# Nanobody substitutions against a family 28 glycosyl transferase

The target is a bacterial family 28 glycosyl transferase: MIFVTVGTQLAFDRLIEAVDVWAGNNPGETVFAQIGPGQYKPKNCTFADFVPPDKANELIRTADLIISHAGMGSILTALKYQKPILVLPRKASLGEHRNEHQLATAKWLGRKPGVFVADEANDIATILSSRSQLKSGDGISEYAQPAFTDRLKDCIDLA

The starting nanobody, numbered sequentially, is: EVQLVESGGGLVQAGGSLRLFCAASGFTLGYAPVAWLRQAPGKRREWVALIIGESRTEYADSVKDRFTISRDNAKNTVSLQMNSLKPEDTAIYFCARIQDFKVDLWGQGTQVTVSS

The predicted pose of the binder on its target:
Amino acid sequence: MIFVTVGTQLAFDRLIEAVDVWAGNNPGETVFAQIGPGQYKPKNCTFADFVPPDKANELIRTADLIISHAGMGSILTALKYQKPILVLPRKASLGEHRNEHQLATAKWLGRKPGVFVADEANDIATILSSRSQLKSGDGISEYAQPAFTDRLKDCIDLA
Amino acid sequence: EVQLVESGGGLVQAGGSLRLFCAASGFTLGYAPVAWLRQAPGKRREWVALIIGESRTEYADSVKDRFTISRDNAKNTVSLQMNSLKPEDTAIYFCARIQDFKVDLWGQGTQVTVSS
């Protein structure tokens, strides 16, 4: 089972549509999507606008693959549960986010084993064509590097 | 609908203990980084503790070895255990979510008052 999430606050139709098209070409795959406030309603996936936190954690723990926006929380959660995660960064230039901070998140965390980054929506189907090669890493949240931790402290101090 | 709500504050004597809770509603906290901050009367808000993932923690020097941050994903919460409390720990305590190297969600705060 593949769990797709855009979070709960911002639409991400570019991601949902790309996954939906792929699912239509791969009917043997079971896909469930949390689409948030998105307007694109998938035709080849089951979906919900919002999943309660306890159920969302269960879906992540039981999924074979997570497909997500490049949010820090989603990536760290997938790494903790040792789940492979494929991310597409939101782009401020497309009105998907206030800034380009997801590109920085993808750059920083995308180098970790088990994190796979699509640069464009069209890359999703290409990466998924080798789905059996999308393997989890050893986890990251327990062993965050000092530079990463220092960067987080800096953003807290500026708040 | 998306919010963080702090609880567990109150009045305590010096040397005592309190446990603060930060509950997330409308979203799944997961292993997102969460910080506790505090603001004493007439002072600037200061960072207190940070948790990344399940168990990677950092503390300000002023609270190190007295405070412990932890997370309980089954309850969608982060907590702050505060031991050996001092009058200078008197402050409003806030939890904050860090998303993409920015604090993007704040709680309303809970008052902690430590009497001598």
């Amino acid at each position: 089972m593949i769990f797709v999430t855009v979070g709960t606050q911002l639409a991400f139709d570019r991601l949902i549509e790309a996954v939906d098209v792929w699912a239509g070409n791969n009917p043997g795959e079971t896909v469930f999507a949390q689409i948030g406030p998105g307007q694109y309603k998938p035709k080849n996936c089951t979906f919900a606008d919002f999943v309660p936190p306890d159920k969302a954690n269960e879906l992540i723990r039981t999924a074979d693959l997570i497909i997500s926006h490049a949010g820090m929380g989603s990536i760290l959660t997938a790494l903790k549960y040792q789940k492979p995660i494929l991310v597409l960064p939101r782009k401020a230039s497309l009105g998907e986010h206030r800034n380009e901070h997801q590109l920085a998140t993808a750059k920083w965390l995308g180098r970790k084993p088990g994190v796979f980054v699509a640069d464009e929506a069209n890359d999703i189907a290409t990466i998924l064509s080798s789905r059996s090669q999308l393997k989890s890493g050893d986890g990251i949240s327990e062993y965050a590097q000092p530079a990463f931790t220092d960067r987080l402290k800096d953003c807290i101090d500026l708040a | 609908e998306v919010q963080l709500v702090e609880s567990g504050g109150g009045l305590v004597q010096a040397g005592g203990s309190l446990r603060l809770f930060c509950a997330a509603s409308g979203f799944t906290l997961g292993y997102a980084p969460v910080a506790w901050l505090r603001q004493a009367p007439g002072k600037r808000r200061e960072w207190v503790a940070l948790i990344i993932g399940e168990s990677r923690t950092e503390y300000a020097d002023s609270v190190k070895d007295r405070f412990t941050i932890s997370r309980d994903n089954a309850k969608n919460t982060v907590s702050l255990q505060m031991n050996s409390l001092k009058p200078e720990d008197t402050a409003i305590y806030f939890c904050a979510r860090i998303q993409d190297f920015k604090v993007d969600l704040w709680g309303q705060g809970t008052q902690v008052t430590v009497s001598s």

All structures here are modeled, and every effect on binding is a prediction rather than a measurement.

## Design 1

Q: Binder Y31 lies against target L76, T77, K80 and Y81, while binder F101 nestles among target M72, W108, F148, R151 and L152. Is Y31L+F101W predicted to bind more tightly than the starting nanobody?

A: No, less tightly, so the start remains the working design. The variant cannot be placed reliably, leaving no contacts to explain the loss.

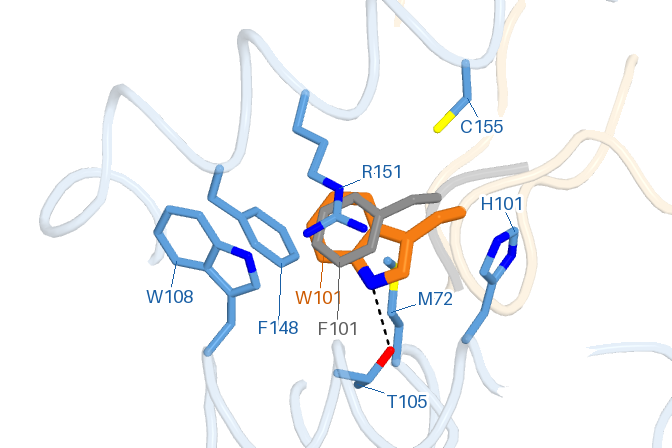
F101W near target M72, W108 and F148, with the old side chain gray, the new one orange and target residues blue. These views use one predicted model apiece and draw its polar contacts as dashes; only those that persist from model to model count as bonds in the text.

## Design 2

Q: Y31S+I52G shrinks binder Y31, beside target K80 and Y81, and binder I52, against target T149 and L152. Is the predicted effect on affinity positive, negative or null?

A: Negative. No dependable binding geometry emerges, perhaps because both substitutions strip away nonpolar surface that covers target helices.

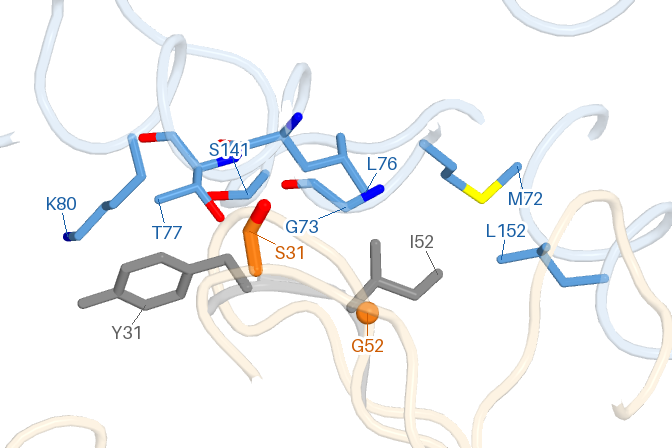
Y31S+I52G overlaid on the earlier pose, near target L76, K80 and L152.

## Design 3

Q: Binder T28 touches target P53, and binder E58 meets target T149 and forms a salt bridge with K153. Does T28I+E58P bring stronger predicted binding?

A: No, it roughly matches the working design. I28 adds target A56 and N57, while P58 touches K153 without a salt bridge. Gain and loss may cancel.

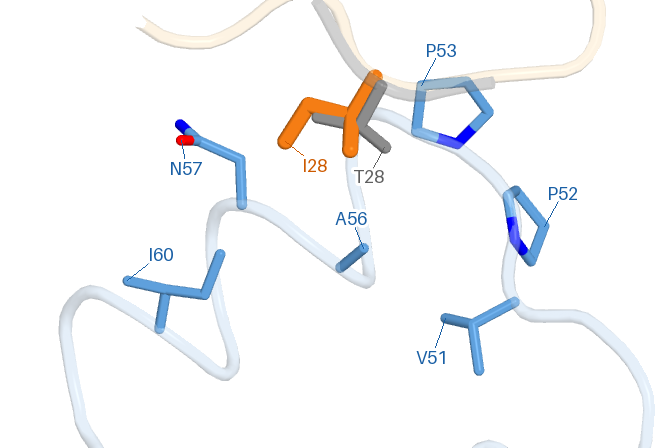
T28I near target P53, A56 and N57.

## Design 4

Q: Binder F27 and R56 only graze the target, binder P33 rests on target M72, L76 and L152, and binder D100 hydrogen-bonds to target M72, H101 and T105. True or false: F27N+P33F+R56F+D100Y leaves predicted binding about equal?

A: False; it is predicted to bind worse. Its placement is uncertain, though bulky rings at 33 and 100 might crowd close-fitting sites.

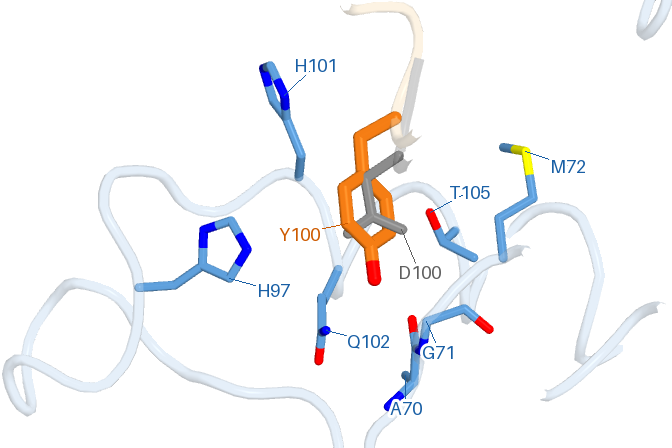
D100Y overlaid on the earlier pose, near target M72, H101 and T105.

## Design 5

Q: Y31F removes the hydroxyl from the CDR1 ring lying against target L76, T77, K80 and Y81. Is the variant expected to bind more tightly?

A: No, about as tightly, and Y31 stays. F31 keeps those contacts and the backbone hydrogen bond to T77, so the hydroxyl seems dispensable.

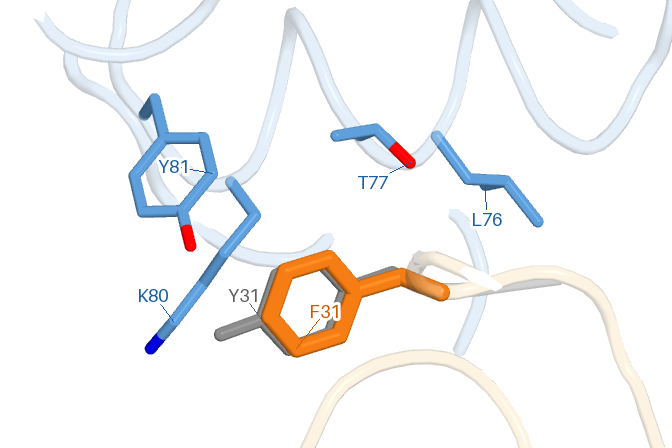
Y31F near target L76, T77, K80 and Y81.

## Design 6

Q: In CDR2, binder E54 pairs with target K80 but sits near the like-charged E142, while binder R56 skims target E142, A144 and T149. Is the computed effect of E54D+R56I on affinity positive, negative or null?

A: Positive, and both join the working design. The shorter D54 keeps the salt bridge without approaching E142, and I56 settles against target I140 and A144. Less repulsion, more hydrophobic contact or both could be responsible.

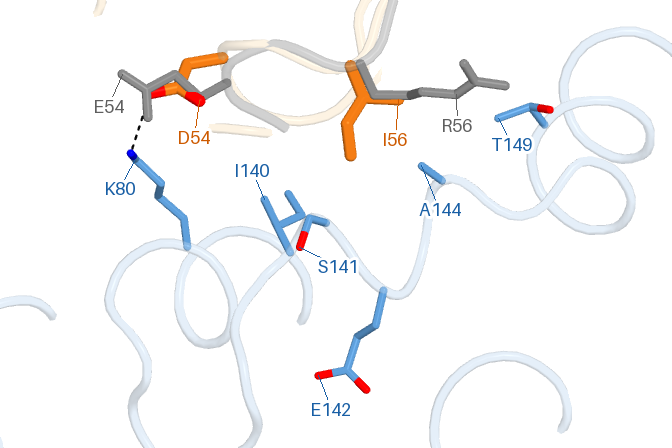
E54D+R56I near target K80, I140, E142 and A144.

## Design 7

Q: Binder Y31 now contacts target T77, K80 and Y81. Does Y31F strengthen predicted binding in this background?

A: No, it about matches the working design and is not kept. The same contacts persist, again suggesting that ring and backbone do the work.

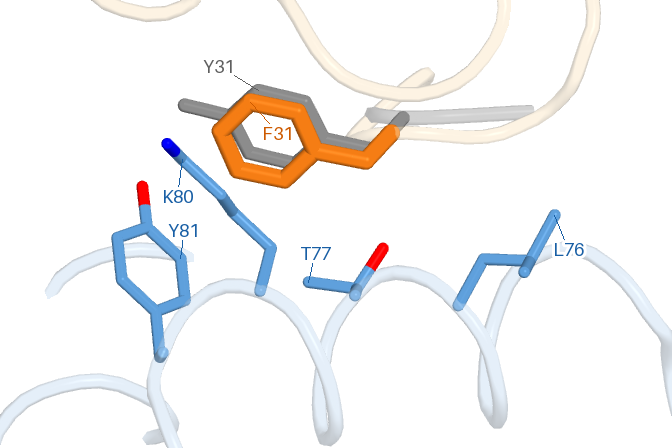
Y31F beside target T77, K80 and Y81.

## Design 8

Q: Binder P33 and L50 both touch target L152, and P33 also meets target M72 and L76. True or false: P33I+L50V has about the same predicted affinity as the working design?

A: False; predicted binding is far worse, with no trustworthy placement. Both substitutions remain nonpolar, so side-chain shape or proline's backbone constraint may matter here.

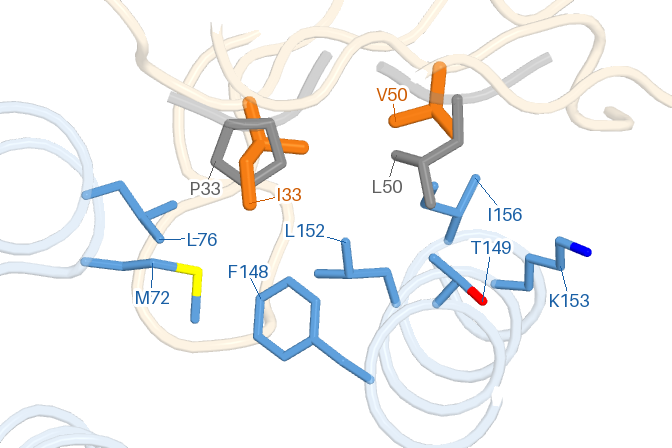
P33I+L50V near target M72, L76, L152 and I156.

## Design 9

Q: T28Y enlarges a CDR1 residue whose sole partner is target P53. Is the variant predicted to bind more tightly than the working design?

A: Yes, more tightly, and Y28 is carried forward. It spans target P53, A56, N57, I60 and T77 and hydrogen-bonds to N57, as binder N73 now does too. The ring probably covers helical surface beyond threonine's reach.

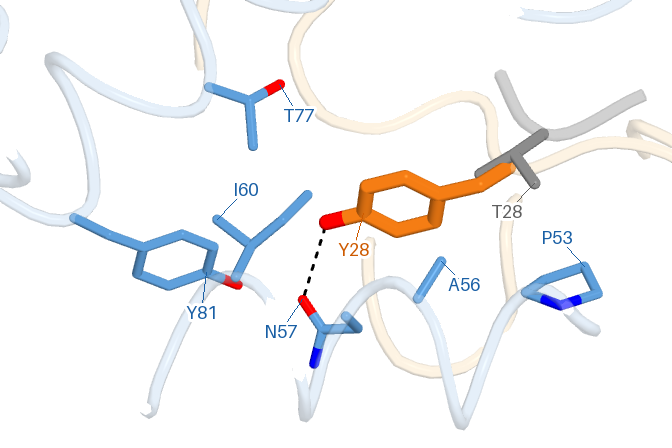
T28Y near target P53, N57, I60 and T77.

## Design 10

Q: Y28E replaces that ring, which lies across target P53, A56, N57, I60 and T77. Is the modeled effect on affinity positive, negative or null?

A: Strongly negative. E28 touches only P53 and N57, and binder positions 28 and 73 lose their hydrogen bonds to the target. A flexible, charged side chain seems ill suited to this largely nonpolar patch.

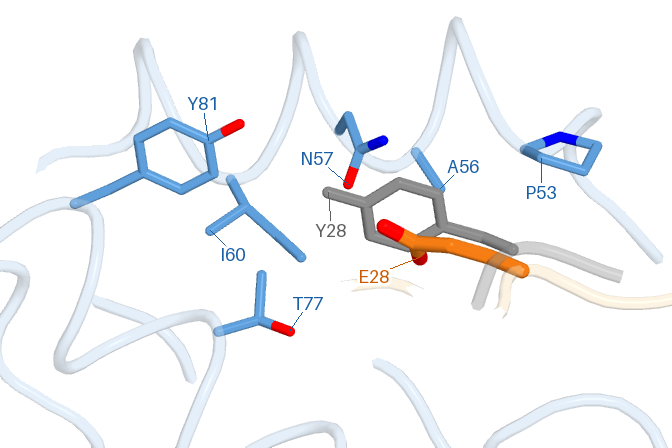
Y28E near target P53, N57 and I60.

## Design 11

Q: Binder F27 and R97 sit by target T8, binder Y31 lies against target Y81, and binder D54 pairs with target K80. Does F27Y+Y31F+D54Y+R97K bring stronger predicted binding?

A: No, it weakens greatly. F31 holds its contacts, but Y54 cannot form the salt bridge, Y27 only brushes the target and K97 has no stable partner. The lost charge pair is one plausible cause.

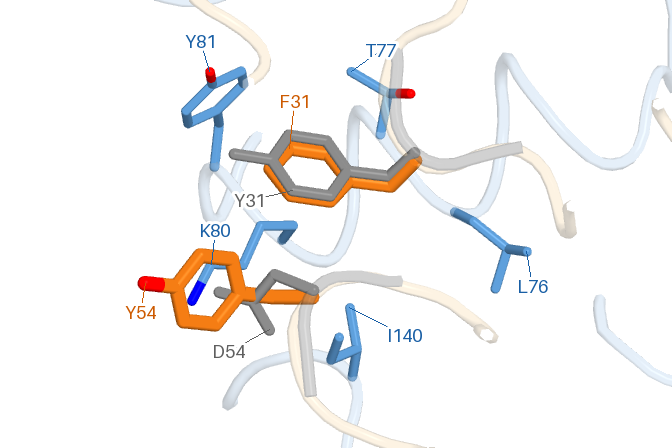
Y31F+D54Y near target T77, K80 and Y81.

## Design 12

Q: Binder Y28 covers the patch around target N57, binder D54 pairs with target K80, and binder Q99 and D100 hydrogen-bond to the target backbone at G73 and M72. True or false: Y28T+D54E+Q99F+D100G leaves predicted binding about equal?

A: False; it is predicted to bind far worse, and its geometry is unresolved. Giving up Y28 likely hurts, as may removing both polar CDR3 side chains.

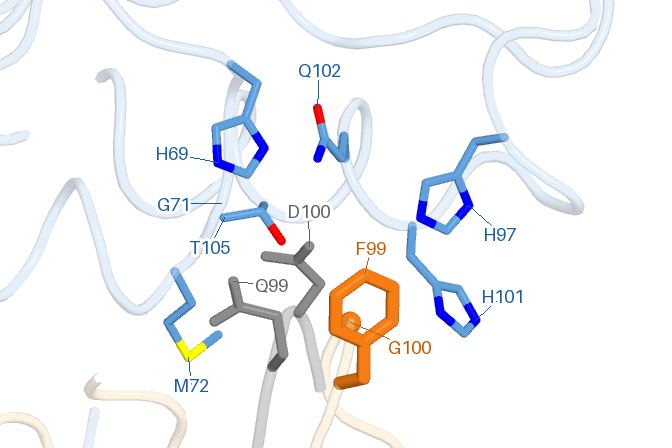
Q99F+D100G near target G71, M72 and H101.

## Design 13

Q: Binder Y31 rests against target T77, K80 and Y81, and binder E58 pairs with target K153. Is Y31Q+E58Y expected to bind more tightly?

A: No, less tightly. Q31 reaches target L76 and I140 but leaves Y81, while Y58 touches target T149 and K153 without a salt bridge. Losing either the ring at 31 or the charge at 58 could explain it.

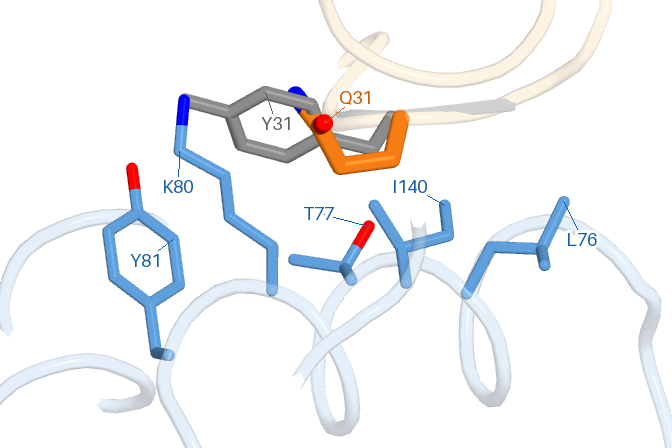
Y31Q near target L76, Y81 and I140.

## Design 14

Q: Binder Y31 and D54 meet target K80, while binder L50 and K102 touch target I156 and H101, respectively. Is the predicted effect of Y31D+L50R+D54S+K102R on affinity positive, negative or null?

A: Strongly negative. The modeled complex is too uncertain to show why, but new charges at 31 and 50 may be costly to bury, and serine cannot form the K80 salt bridge.

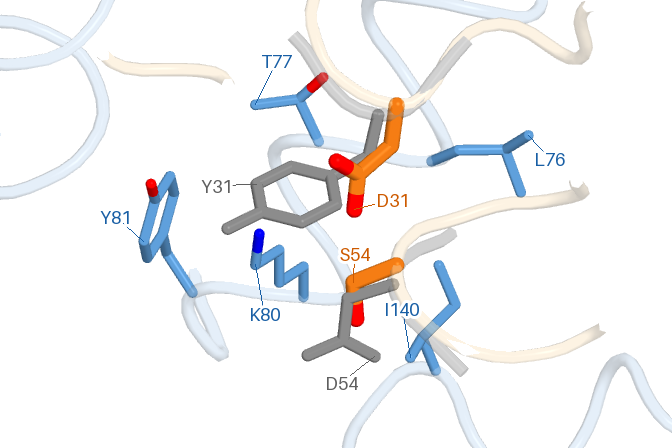
Y31D+D54S near target T77, K80 and Y81.

## Design 15

Q: Binder Q99, in CDR3, touches target G71 and hydrogen-bonds to the backbone of G73. Does Q99W strengthen predicted binding?

A: No, it weakens. W99 leans on G73 without that bond, and binder N73 loses its bonds to target N57 and Y81. Exposed glycine backbone probably suits a slim polar partner better.

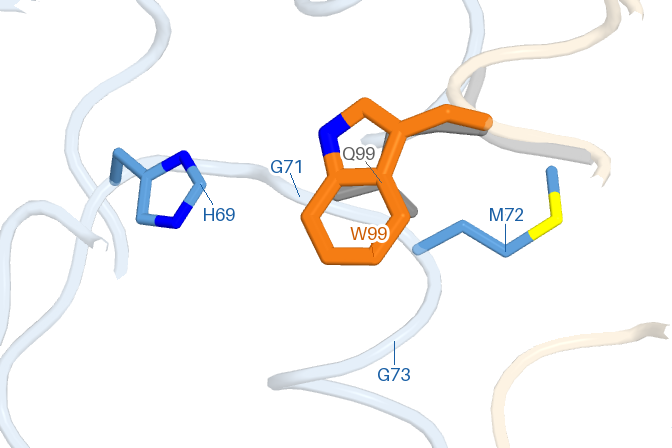
Q99W near target G71, M72 and G73.

## Design 16

Q: Binder F27 and R97 border target T8, binder D54 pairs with target K80, and binder F101 fills the pocket around target W108. True or false: F27W+D54S+R97Y+F101L has about the same computed affinity as the working design?

A: False; it is far lower. W27 keeps T8, Y97 finds no lasting partner and S54 loses the salt bridge. L101 no longer reaches target A104, W108, F148 or L152, so an underfilled pocket may contribute.

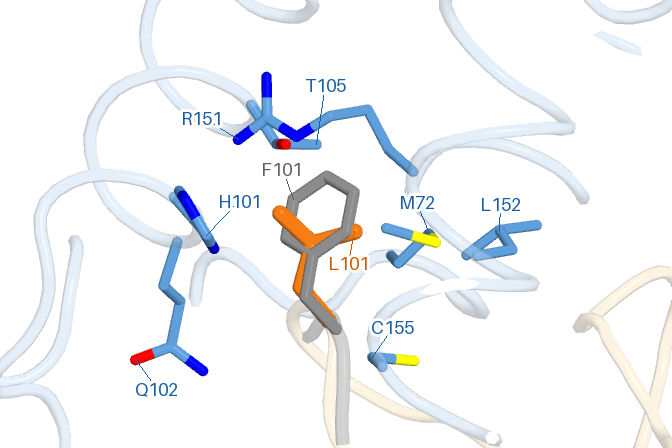
F101L near target M72, H101, R151 and L152.

## Design 17

Q: Binder G26 hardly reaches target F50, and binder Y31 rests on target Y81. Binder D100 hydrogen-bonds to target M72, H101, Q102 and T105, and binder K102 touches H101. Is G26Y+Y31F+D100T+K102E predicted to bind more tightly?

A: Yes, more tightly, and all four enter the working design. Y26 lies against F50, and F31 preserves its contacts. T100 still touches H101 and Q102 but loses the hydrogen bonds. E102 forms a salt bridge with target R98 and hydrogen-bonds to target N99 and H101. Gains at 26 and 102 plausibly outweigh the lost bonds, though neither is tested alone.

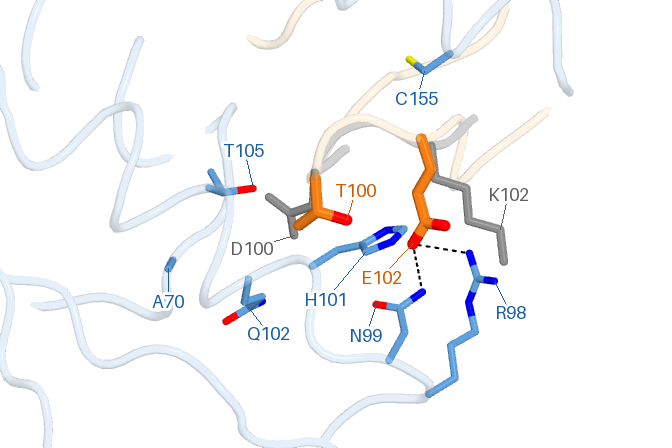
D100T+K102E near target R98, N99, H101 and Q102.

## Design 18

Q: Binder Y28 still spans target P53, A56, N57, I60 and T77. Is the predicted effect of Y28E on affinity positive, negative or null in this background?

A: Strongly negative, so Y28 stays. E28 reaches only P53 and A56, suggesting that the new contacts elsewhere cannot replace the ring and its bond to N57.

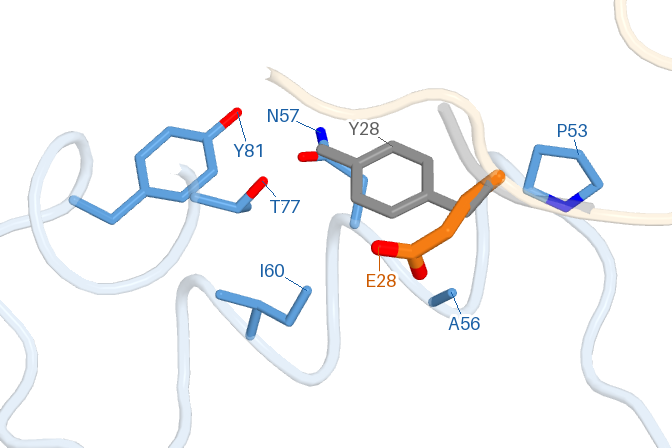
Y28E beside target P53, A56 and N57.

## What this target wants from a binder

The best design carries G26Y+T28Y+Y31F+E54D+R56I+D100T+K102E and is predicted to bind far better than the start: EVQLVESGGGLVQAGGSLRLFCAASYFYLGFAPVAWLRQAPGKRREWVALIIGDSITEYADSVKDRFTISRDNAKNTVSLQMNSLKPEDTAIYFCARIQTFEVDLWGQGTQVTVSS

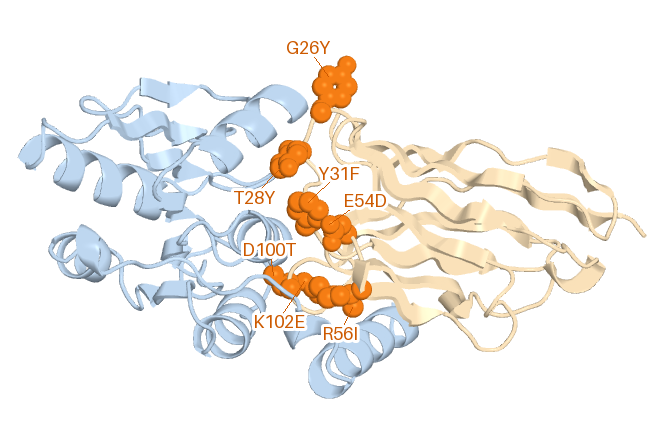
The final complex, with the target pale blue, the binder pale orange and side chains that differ from the start as orange spheres.

The predictions favor aromatic CDR1 residues on the target's helices. Tyrosine at binder position 28, over target P53, N57 and I60, has the clearest support, while tyrosine and phenylalanine serve equally at 31. They also favor retaining the hydrophobic center, where binder P33, L50, I52 and F101 surround target L152, and binder L37, W47 and I98 cover target I156.

Around that center, the favored design has glutamine at 99 for the target's exposed backbone, and acidic residues at 54, 58 and 102 facing target K80, K153 and R98. Binder Y26 and I56 add nonpolar contact at the edges, and position 100 accepts aspartate or threonine.

The predictions argue most directly against glutamate at 28 and tryptophan at 99. More tentatively, because the evidence comes from combined substitutions, they disfavor losing the ring at 31, breaking the salt bridges, or resizing or charging the hydrophobic center.